# Side-chain substitutions in a minibinder against YdaF

A tryptophan sits on a β-strand of the putative ribosomal N-acetyltransferase YdaF from Alteromonadales, flanked along the sequence by an arginine and an alanine. This strand and the helices around it form the site for a 71-residue minibinder. All structures here are computed, and effects on binding are judged from those models rather than measured.

Target sequence: MELIDFFNQRFADKVGVRWAIRVKSSGKLIGTCGFNSINLKMKNAGIGYELSSKYWGLGYACEAVNTIIQFAFSNDQPLGELYRIQGDIMIGNAASESVLKKLGFKEEGIRRSSGFWKNEFHDLKCFGLIKPEFKEI

Starting binder: SSLIELIFFPSGNAEPFLDKFIEEYPIYYEIYNKNDRLLATAFEKKVAEELVELFAELYGTSEEDYYIVER

Folding the sequences together gives this model.
Amino acid sequence: MELIDFFNQRFADKVGVRWAIRVKSSGKLIGTCGFNSINLKMKNAGIGYELSSKYWGLGYACEAVNTIIQFAFSNDQPLGELYRIQGDIMIGNAASESVLKKLGFKEEGIRRSSGFWKNEFHDLKCFGLIKPEFKEI
Amino acid sequence: SSLIELIFFPSGNAEPFLDKFIEEYPIYYEIYNKNDRLLATAFEKKVAEELVELFAELYGTSEEDYYIVER
């Protein structure tokens, strides 16, 4: 719940390109994903997502995040040119770390006291992905 | 084959991206929390109602903590 609460604050407060995640078979909305910051001058964006805990471990987050990264790095998307996507996660969020690593994100370190929620500062583990690293096989 | 679909719902200062949808959706729905902060925009009332249900689940709140405004 703490990790979800952190992402709630960032998504709720930020201008963003956001999508709801719906399971096709049931029609149920199970989470959200998107870019909570977009810097077109520096050509990077911050990615975030959150998923109801009932739906963890089923590949949904990975599919959703993969899809919006493909969109962001495509040539025809309306956001403007992007070269880098970053993601910050709470220390100890192994599920989110696993999703980012599966998609080719690289760990870049800990940004101390860079998160604030429930009136408390938190350290964030930082990940980055650059365009040439995505889907290169 | 894909297991999910993604439904666009811009929030906050997403106006540069909203223009591309407004031509198709002259009526849209804004979702606010009880502190009058805009959380999301949806292009169908049913989707707006589903988003309120989702937000209550994700954030551990009640559906009555949100309200929908038709524009």

The binder's first strand pairs with the target strand running from Arg18 to Arg22, and its second helix lies across target Leu29, Ile30 and Gly31. Each variant is compared with its parent, the best design up to that point.

## I4E, E5W and L38M

The I4E/E5W/L38M variant's predicted affinity falls below the parent's. Binder Ile4 originally nestles among target Ile21, Tyr60 and Ala64, while binder Glu5 pairs with target Arg22. In the variant the pose shifts: Glu4 takes over Arg22, and Trp5 packs against target Trp19, Ala64 and Thr67. Reversing the order of hydrophobic and charged residues seems to push the strand out of register. Binder Met38 makes no stable contact.

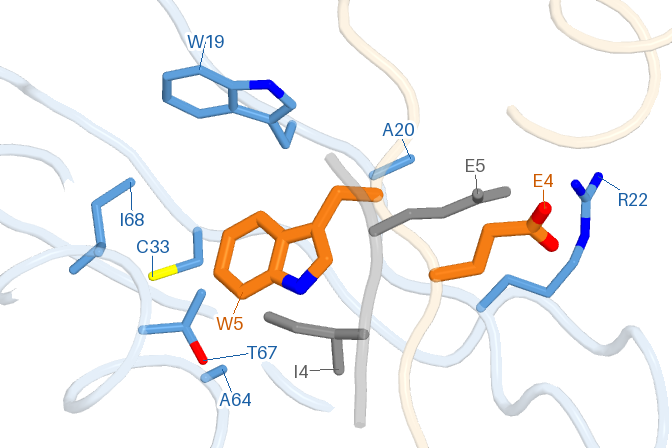
I4E and E5W near target Trp19, Arg22 and Thr67, with the parent laid onto the new pose; in the close-ups, old side chains are gray, new ones orange and target residues blue. The close-ups each come from a single predicted structure, whose polar contacts are dashed; the text goes by what most predictions agree on, which may be fewer bonds.

## E5K and E53I

For E5K with E53I, the computed verdict is no appreciable change, and the parent stays. Binder Lys5 loses the salt bridge to target Arg22 but keeps the backbone hydrogen bond, suggesting that this charge pair is dispensable. Binder position 53 only grazes target Lys28 as glutamate and has no lasting contact as isoleucine.

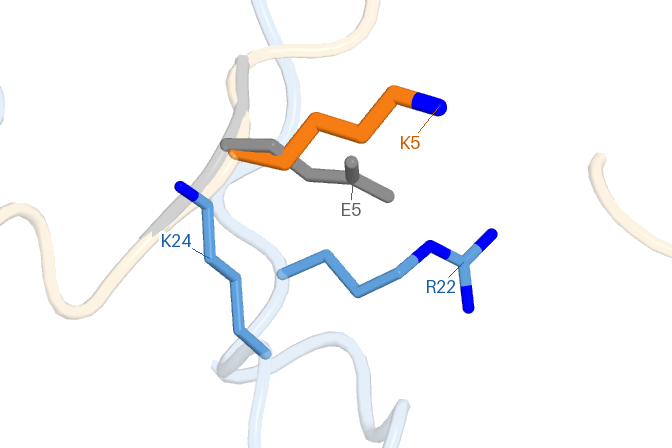
E5K beside target Arg22 and Lys24.

## E5F and L51N

The E5F/L51N variant's modelled grip is far looser than the parent's. No reliable pose emerges, so new contacts cannot be read. The substitutions remove the charge facing target Arg22 and put a polar amide where binder Leu51 covers target Leu29; either could contribute.

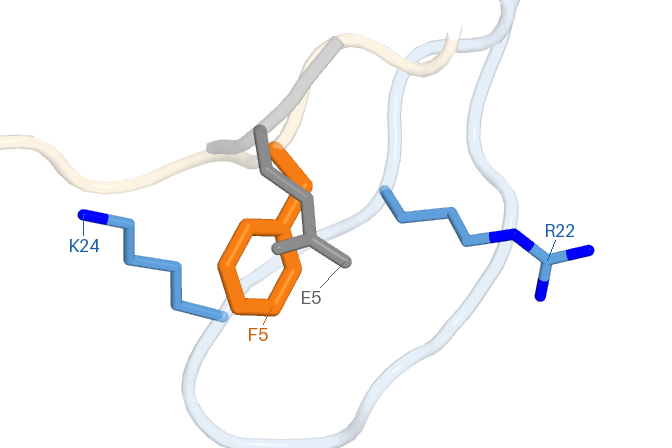
E5F with target Arg22 and Lys24.

## L6A, A14G and F17Q

The complex bearing L6A, A14G and F17Q is predicted to be much weaker, and its arrangement is uncertain. In the parent, binder Leu6 rests on target Trp19, Ile21 and Thr67, and binder Phe17 on target Val17 and Leu79. Alanine is too short, and glutamine probably too polar, to replace that packing. Binder Ala14 is only a marginal contact.

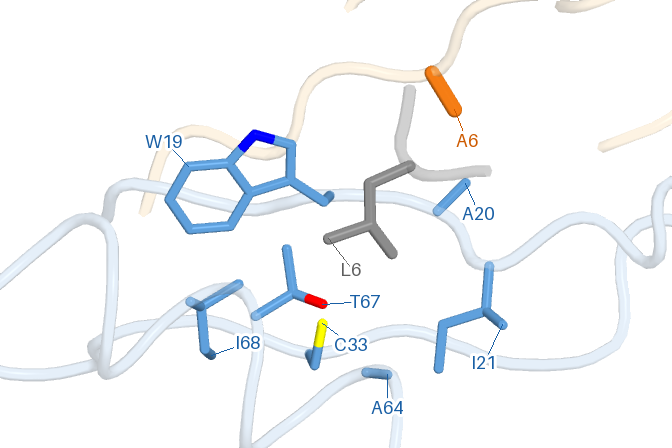
L6A laid onto the parent's pose, near target Trp19, Ile21 and Thr67.

## I4N and K20W

With I4N and K20W in place, the binder is expected to underperform the parent badly. The model finds no dependable pose. Binder Lys20 has no stable contact to lose, so suspicion falls on placing asparagine against the nonpolar surfaces of target Ile21, Tyr60 and Ala64, although the tryptophan cannot be excluded.

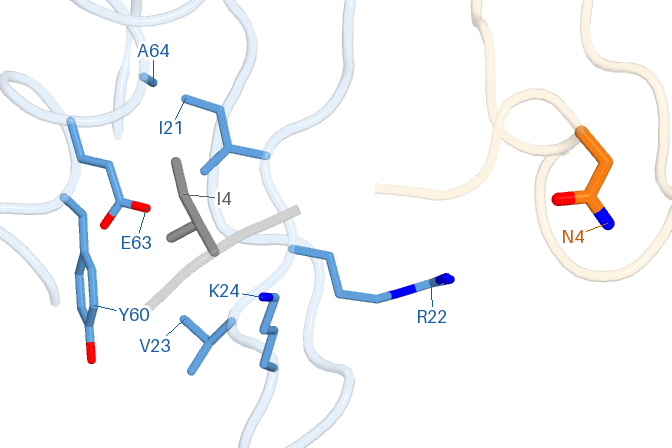
I4N laid onto the parent's pose, near target Ile21, Tyr60 and Ala64.

## L3M and L54I

The computed affinity of the L3M/L54I variant sinks below the parent's. Binder Met3 keeps leucine's contacts and adds target Gly59, while binder Ile54 still covers target Leu29, Ile30 and Gly31. Binder Glu57 loses its salt bridge to target Lys54, but the contacts offer no clear explanation. A β-branched residue may suit the helix less well.

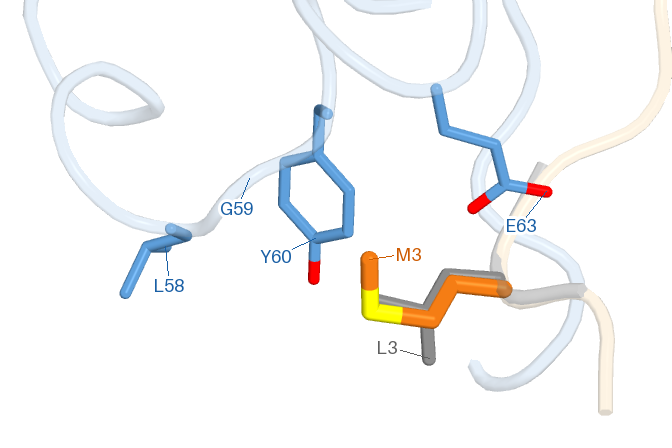
L3M near target Gly59, Tyr60 and Glu63.

## L3Y and A14V

L3Y with A14V is predicted to be inconsequential and is not retained. Binder Tyr3, like leucine, packs on target Tyr60 and bonds through its backbone to target Lys24 and Glu63, so the position appears to have room for a ring. Binder Val14 loses alanine's faint contact with target Val15 and Gly16.

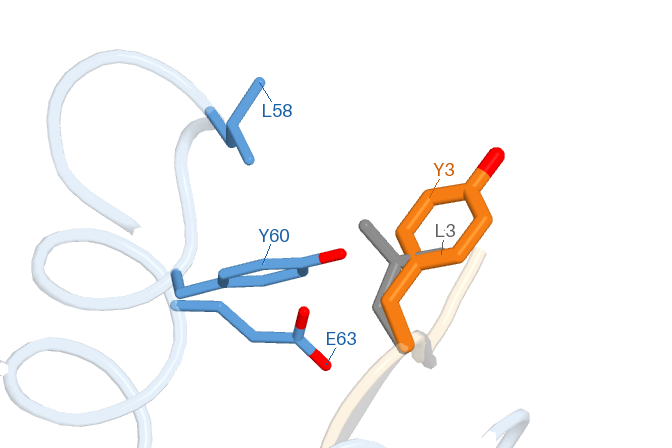
L3Y beside target Leu58, Tyr60 and Glu63.

## E5D, I7F and E57L

The E5D/I7F/E57L variant holds the target much more loosely in the prediction. The shorter binder Asp5 forms no salt bridge to target Arg22, while binder Phe7 keeps isoleucine's contacts. Binder Leu57 cannot reproduce glutamate's bonds to target Ser52 and Lys54, and binder Leu51 comes away from target Leu29. The losses may be cumulative.

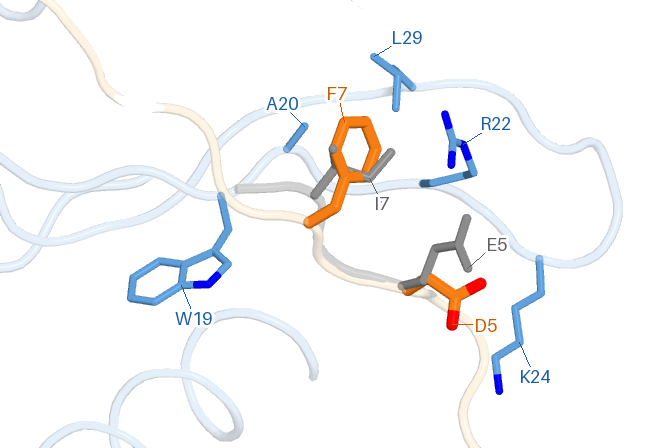
I7F and E5D near target Ala20, Arg22 and Lys24.

## L39D and L58W

The complex carrying L39D and L58W is likely looser than the parent's. Binder Leu58 fits against target Glu50, Leu51 and Ser52; tryptophan instead reaches target Ile4 and Gly31, keeping only Glu50. Nearby, binder Glu50, Leu54 and Glu57 all lose contacts, as though the large ring displaces the helix. Binder Asp39 gives up a slight touch on target Ala12.

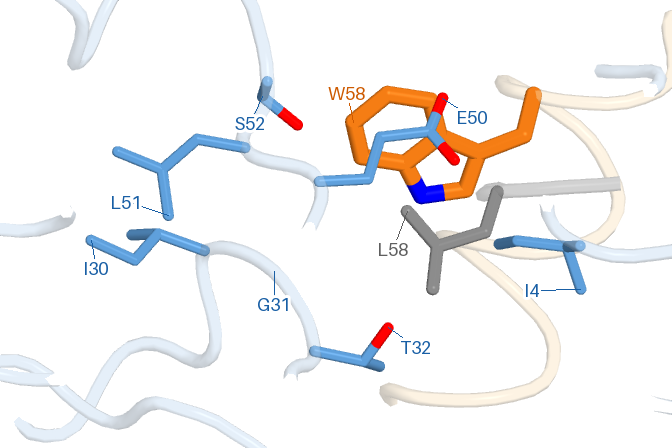
L58W among target Ile4, Gly31, Glu50 and Ser52.

## S2D and P10L

With S2D and P10L, the modelled binder outbinds the parent by a wide margin and becomes the new parent. Binder Leu10 packs on target Val17, where proline has no stable contact, and neighbouring binder Phe9 gains target Phe11. Replacing proline also restores a backbone NH, which may regularize the strand. Binder Asp2 trades serine's hydrogen bonds to target Lys24 and Glu63 for a backbone bond to Glu63. The two effects are not separated.

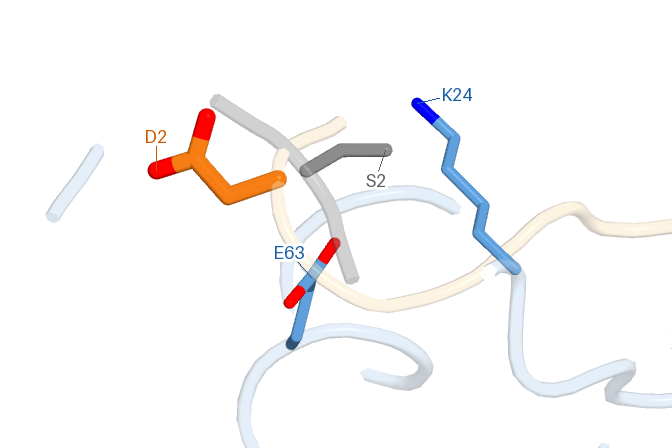
S2D beside target Lys24 and Glu63.

## E5W and L51H

The predicted affinity of the E5W/L51H variant drops far below that of the new parent. No trustworthy pose is obtained. As with E5F/L51N, an aromatic residue at binder position 5, opposite target Arg22, accompanies a polar replacement for the leucine on target Leu29, so the cause remains ambiguous.

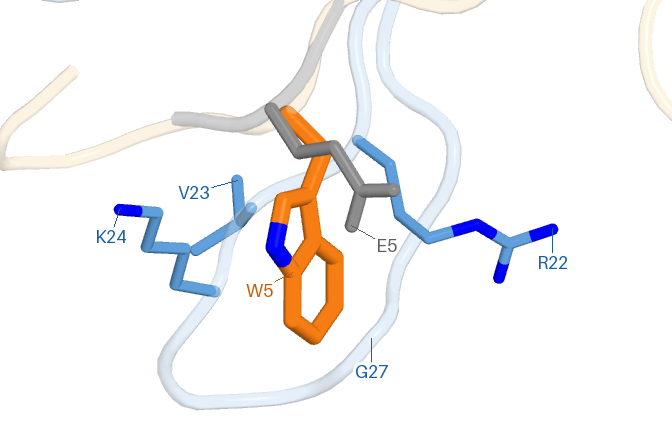
E5W with target Arg22, Val23 and Lys24.

## D2S, L3R and S62E

The computed verdict on D2S, L3R and S62E is neutral, leaving the parent unchanged. Binder Arg3 still packs on target Tyr60, and adds a salt bridge to target Glu63 and a hydrogen bond to the backbone of target Leu58. Binder Ser2 loses aspartate's backbone bond to Glu63, and position 62 stays out of contact. Gains and losses may cancel, or all may be small.

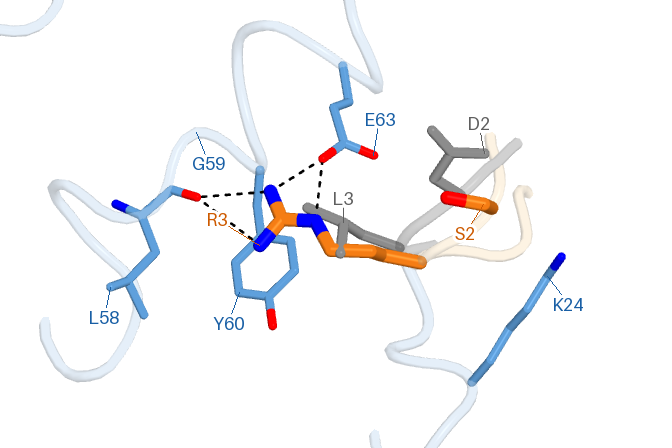
L3R and D2S near target Lys24, Leu58, Tyr60 and Glu63.

## E5L and F17Y

The E5L/F17Y variant's expected grip is looser than the parent's. The pose shifts again: binder Leu5 leaves target Arg22 for the Trp19, Ile21 and Thr67 patch used by binder Leu6, and binder Ile4 loses target Ile21 and Tyr60. A hydrophobic residue here apparently competes for its neighbour's site. Binder Tyr17 gains packing and a hydrogen bond with target Leu79, without rescuing the variant.

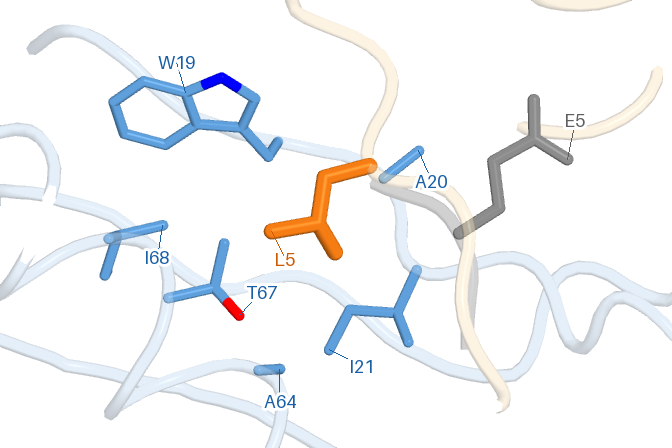
E5L near target Trp19, Ile21 and Thr67, with the parent laid onto the new pose.

## F9L and E50R

The complex bearing F9L and E50R is modelled as far weaker than the parent's. Binder Leu9 keeps target Arg18, Trp19 and Ala20 but no longer reaches Phe11 or Thr32, and binder residues 10 and 11 lose contacts too. Binder Arg50 replaces a salt bridge to target Arg22 with a close like charge. Both poorer filling and repulsion are plausible causes.

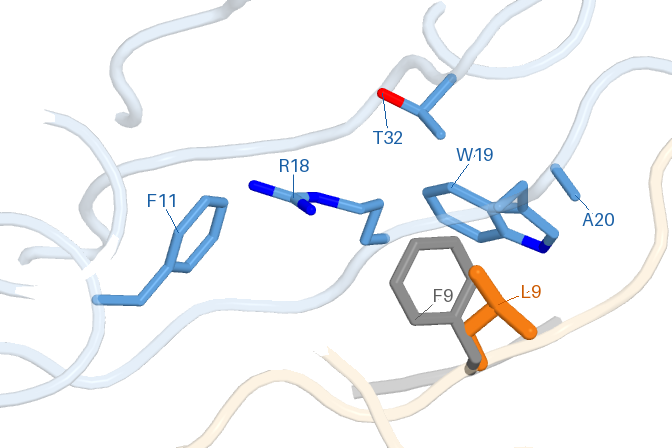
F9L among target Phe11, Arg18, Trp19 and Thr32.

## L3R, F8P and K20L

With L3R, F8P and K20L, the binder is predicted to outbind the parent, and all three are carried forward. Binder Arg3 again adds bonds to target Glu63 and Leu58. Binder Pro8 keeps phenylalanine's contact with target Trp19 but not Val17, and may stiffen the strand. Binder Leu20 loses lysine's hydrogen bond to the backbone of target Pro78 and only brushes that loop. Since L3R also appears in a neutral variant, it cannot simply take the credit.

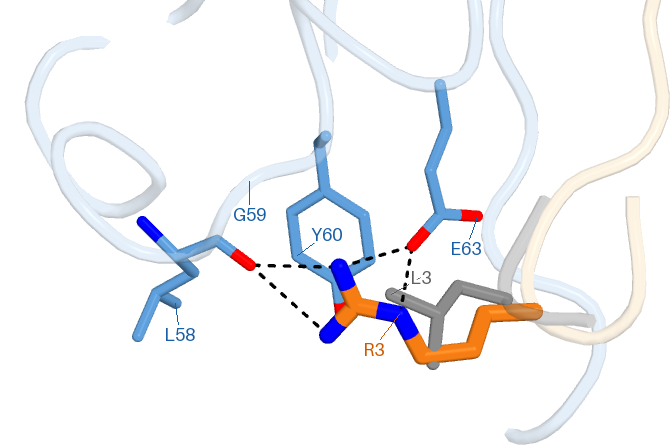
L3R near target Leu58, Tyr60 and Glu63.

## S11A, I22K and L39I

The S11A/I22K/L39I variant's affinity probably stays level with the parent's, and the parent is kept. Binder Ala11 loses serine's side-chain hydrogen bonds to the backbone of target Lys14 and Gly16 but preserves the main-chain pairing with Gly16, which may matter more. Binder position 39 moves from target Asn8 to Phe11, and position 22 remains out of contact.

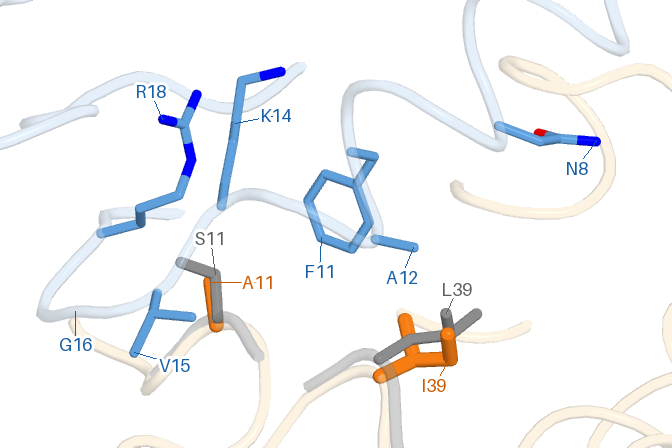
S11A and L39I near target Asn8, Phe11, Lys14 and Gly16.

## P8F, S11Y and Y59H

P8F, S11Y and Y59H together are computed to be detrimental. Binder Phe8 regains target Val17, while binder Tyr11 loses serine's side-chain bonds, as alanine does without a net penalty. Binder His59 bonds to target Asn8 but abandons tyrosine's packing on target Phe7 and Phe11 and its hydrogen bond to target Glu50. That loss may contribute, as may the bulk at 11 or the removal of proline.

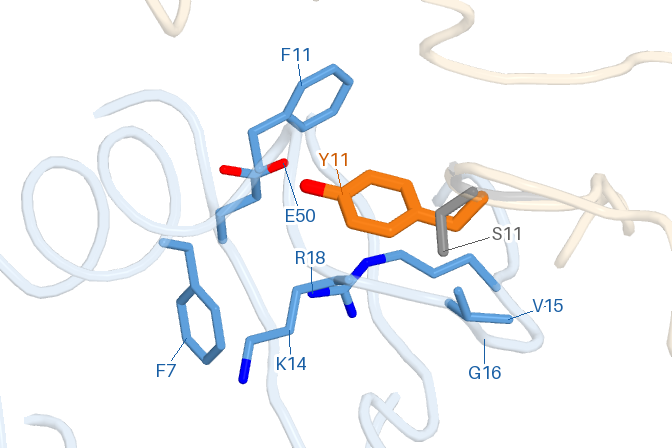
S11Y near target Phe11, Gly16 and Arg18.

## S1Q, I7G and L39K

The S1Q/I7G/L39K variant's predicted hold is weaker than the parent's. Binder Gln1 loses serine's hydrogen bonds to target Lys24 and Glu63. Binder Gly7 still pairs with target Ala20 but has no side chain to lay on Arg22, and its flexibility may loosen the strand. Binder Lys39 no longer packs on target Asn8.

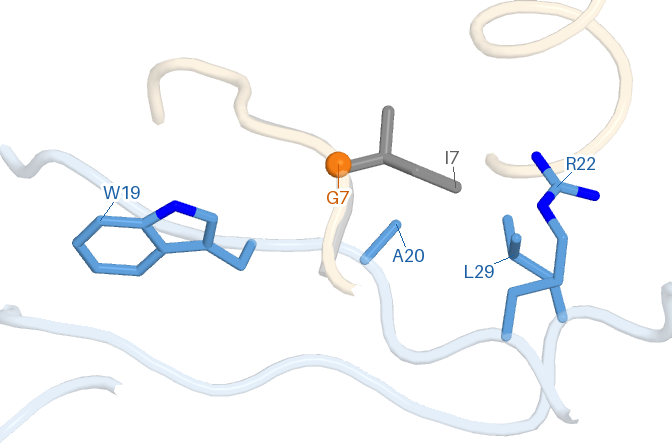
I7G near target Ala20 and Arg22.

## The resulting design

The best design carries S2D, L3R, F8P, P10L and K20L. It is predicted to bind far better than the starting binder, with a confidently modelled interface.

Final sequence: SDRIELIPFLSGNAEPFLDLFIEEYPIYYEIYNKNDRLLATAFEKKVAEELVELFAELYGTSEEDYYIVER

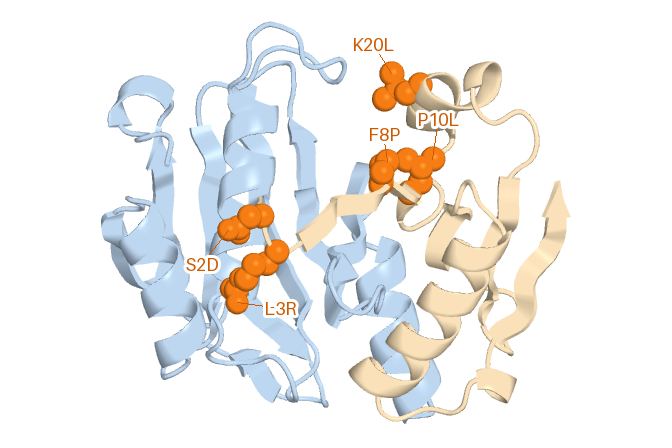
The final complex, with the target in pale blue, the binder in pale orange and side chains that differ from the start as orange spheres.

## What the target asks of a binder

Every variant combines substitutions, so preferences at single positions are inferences. The predictions favor a binder strand paired in register with target residues 16 to 24. It should present aliphatic side chains at binder positions 4 and 6 to the surface of target Trp19, Ile21, Tyr60, Ala64 and Thr67, with a long charged residue, glutamate or lysine, between them. They also favor isoleucine at 7 against target Arg22, phenylalanine at 9 reaching target Phe11 and Thr32, and leucine at 10 and phenylalanine at 17 on target Val17. Binder position 3 is permissive, with arginine complementing target Glu63; proline fits at 8, and a small residue suffices at 11.

On the binder's second helix, the models favor glutamate at 50 opposite target Arg22, leucines at 51 and 54 over target Leu29, a polar Glu57 by target Ser52, leucine at 58, and tyrosine at 59 against target Phe7, Phe11 and Glu50.

The changes to avoid, on these predictions, are hydrophobic residues at binder position 5, polar ones at 4 or 51, smaller side chains at 6, 7 or 9, a positive charge at 50, and a bulky ring at 58.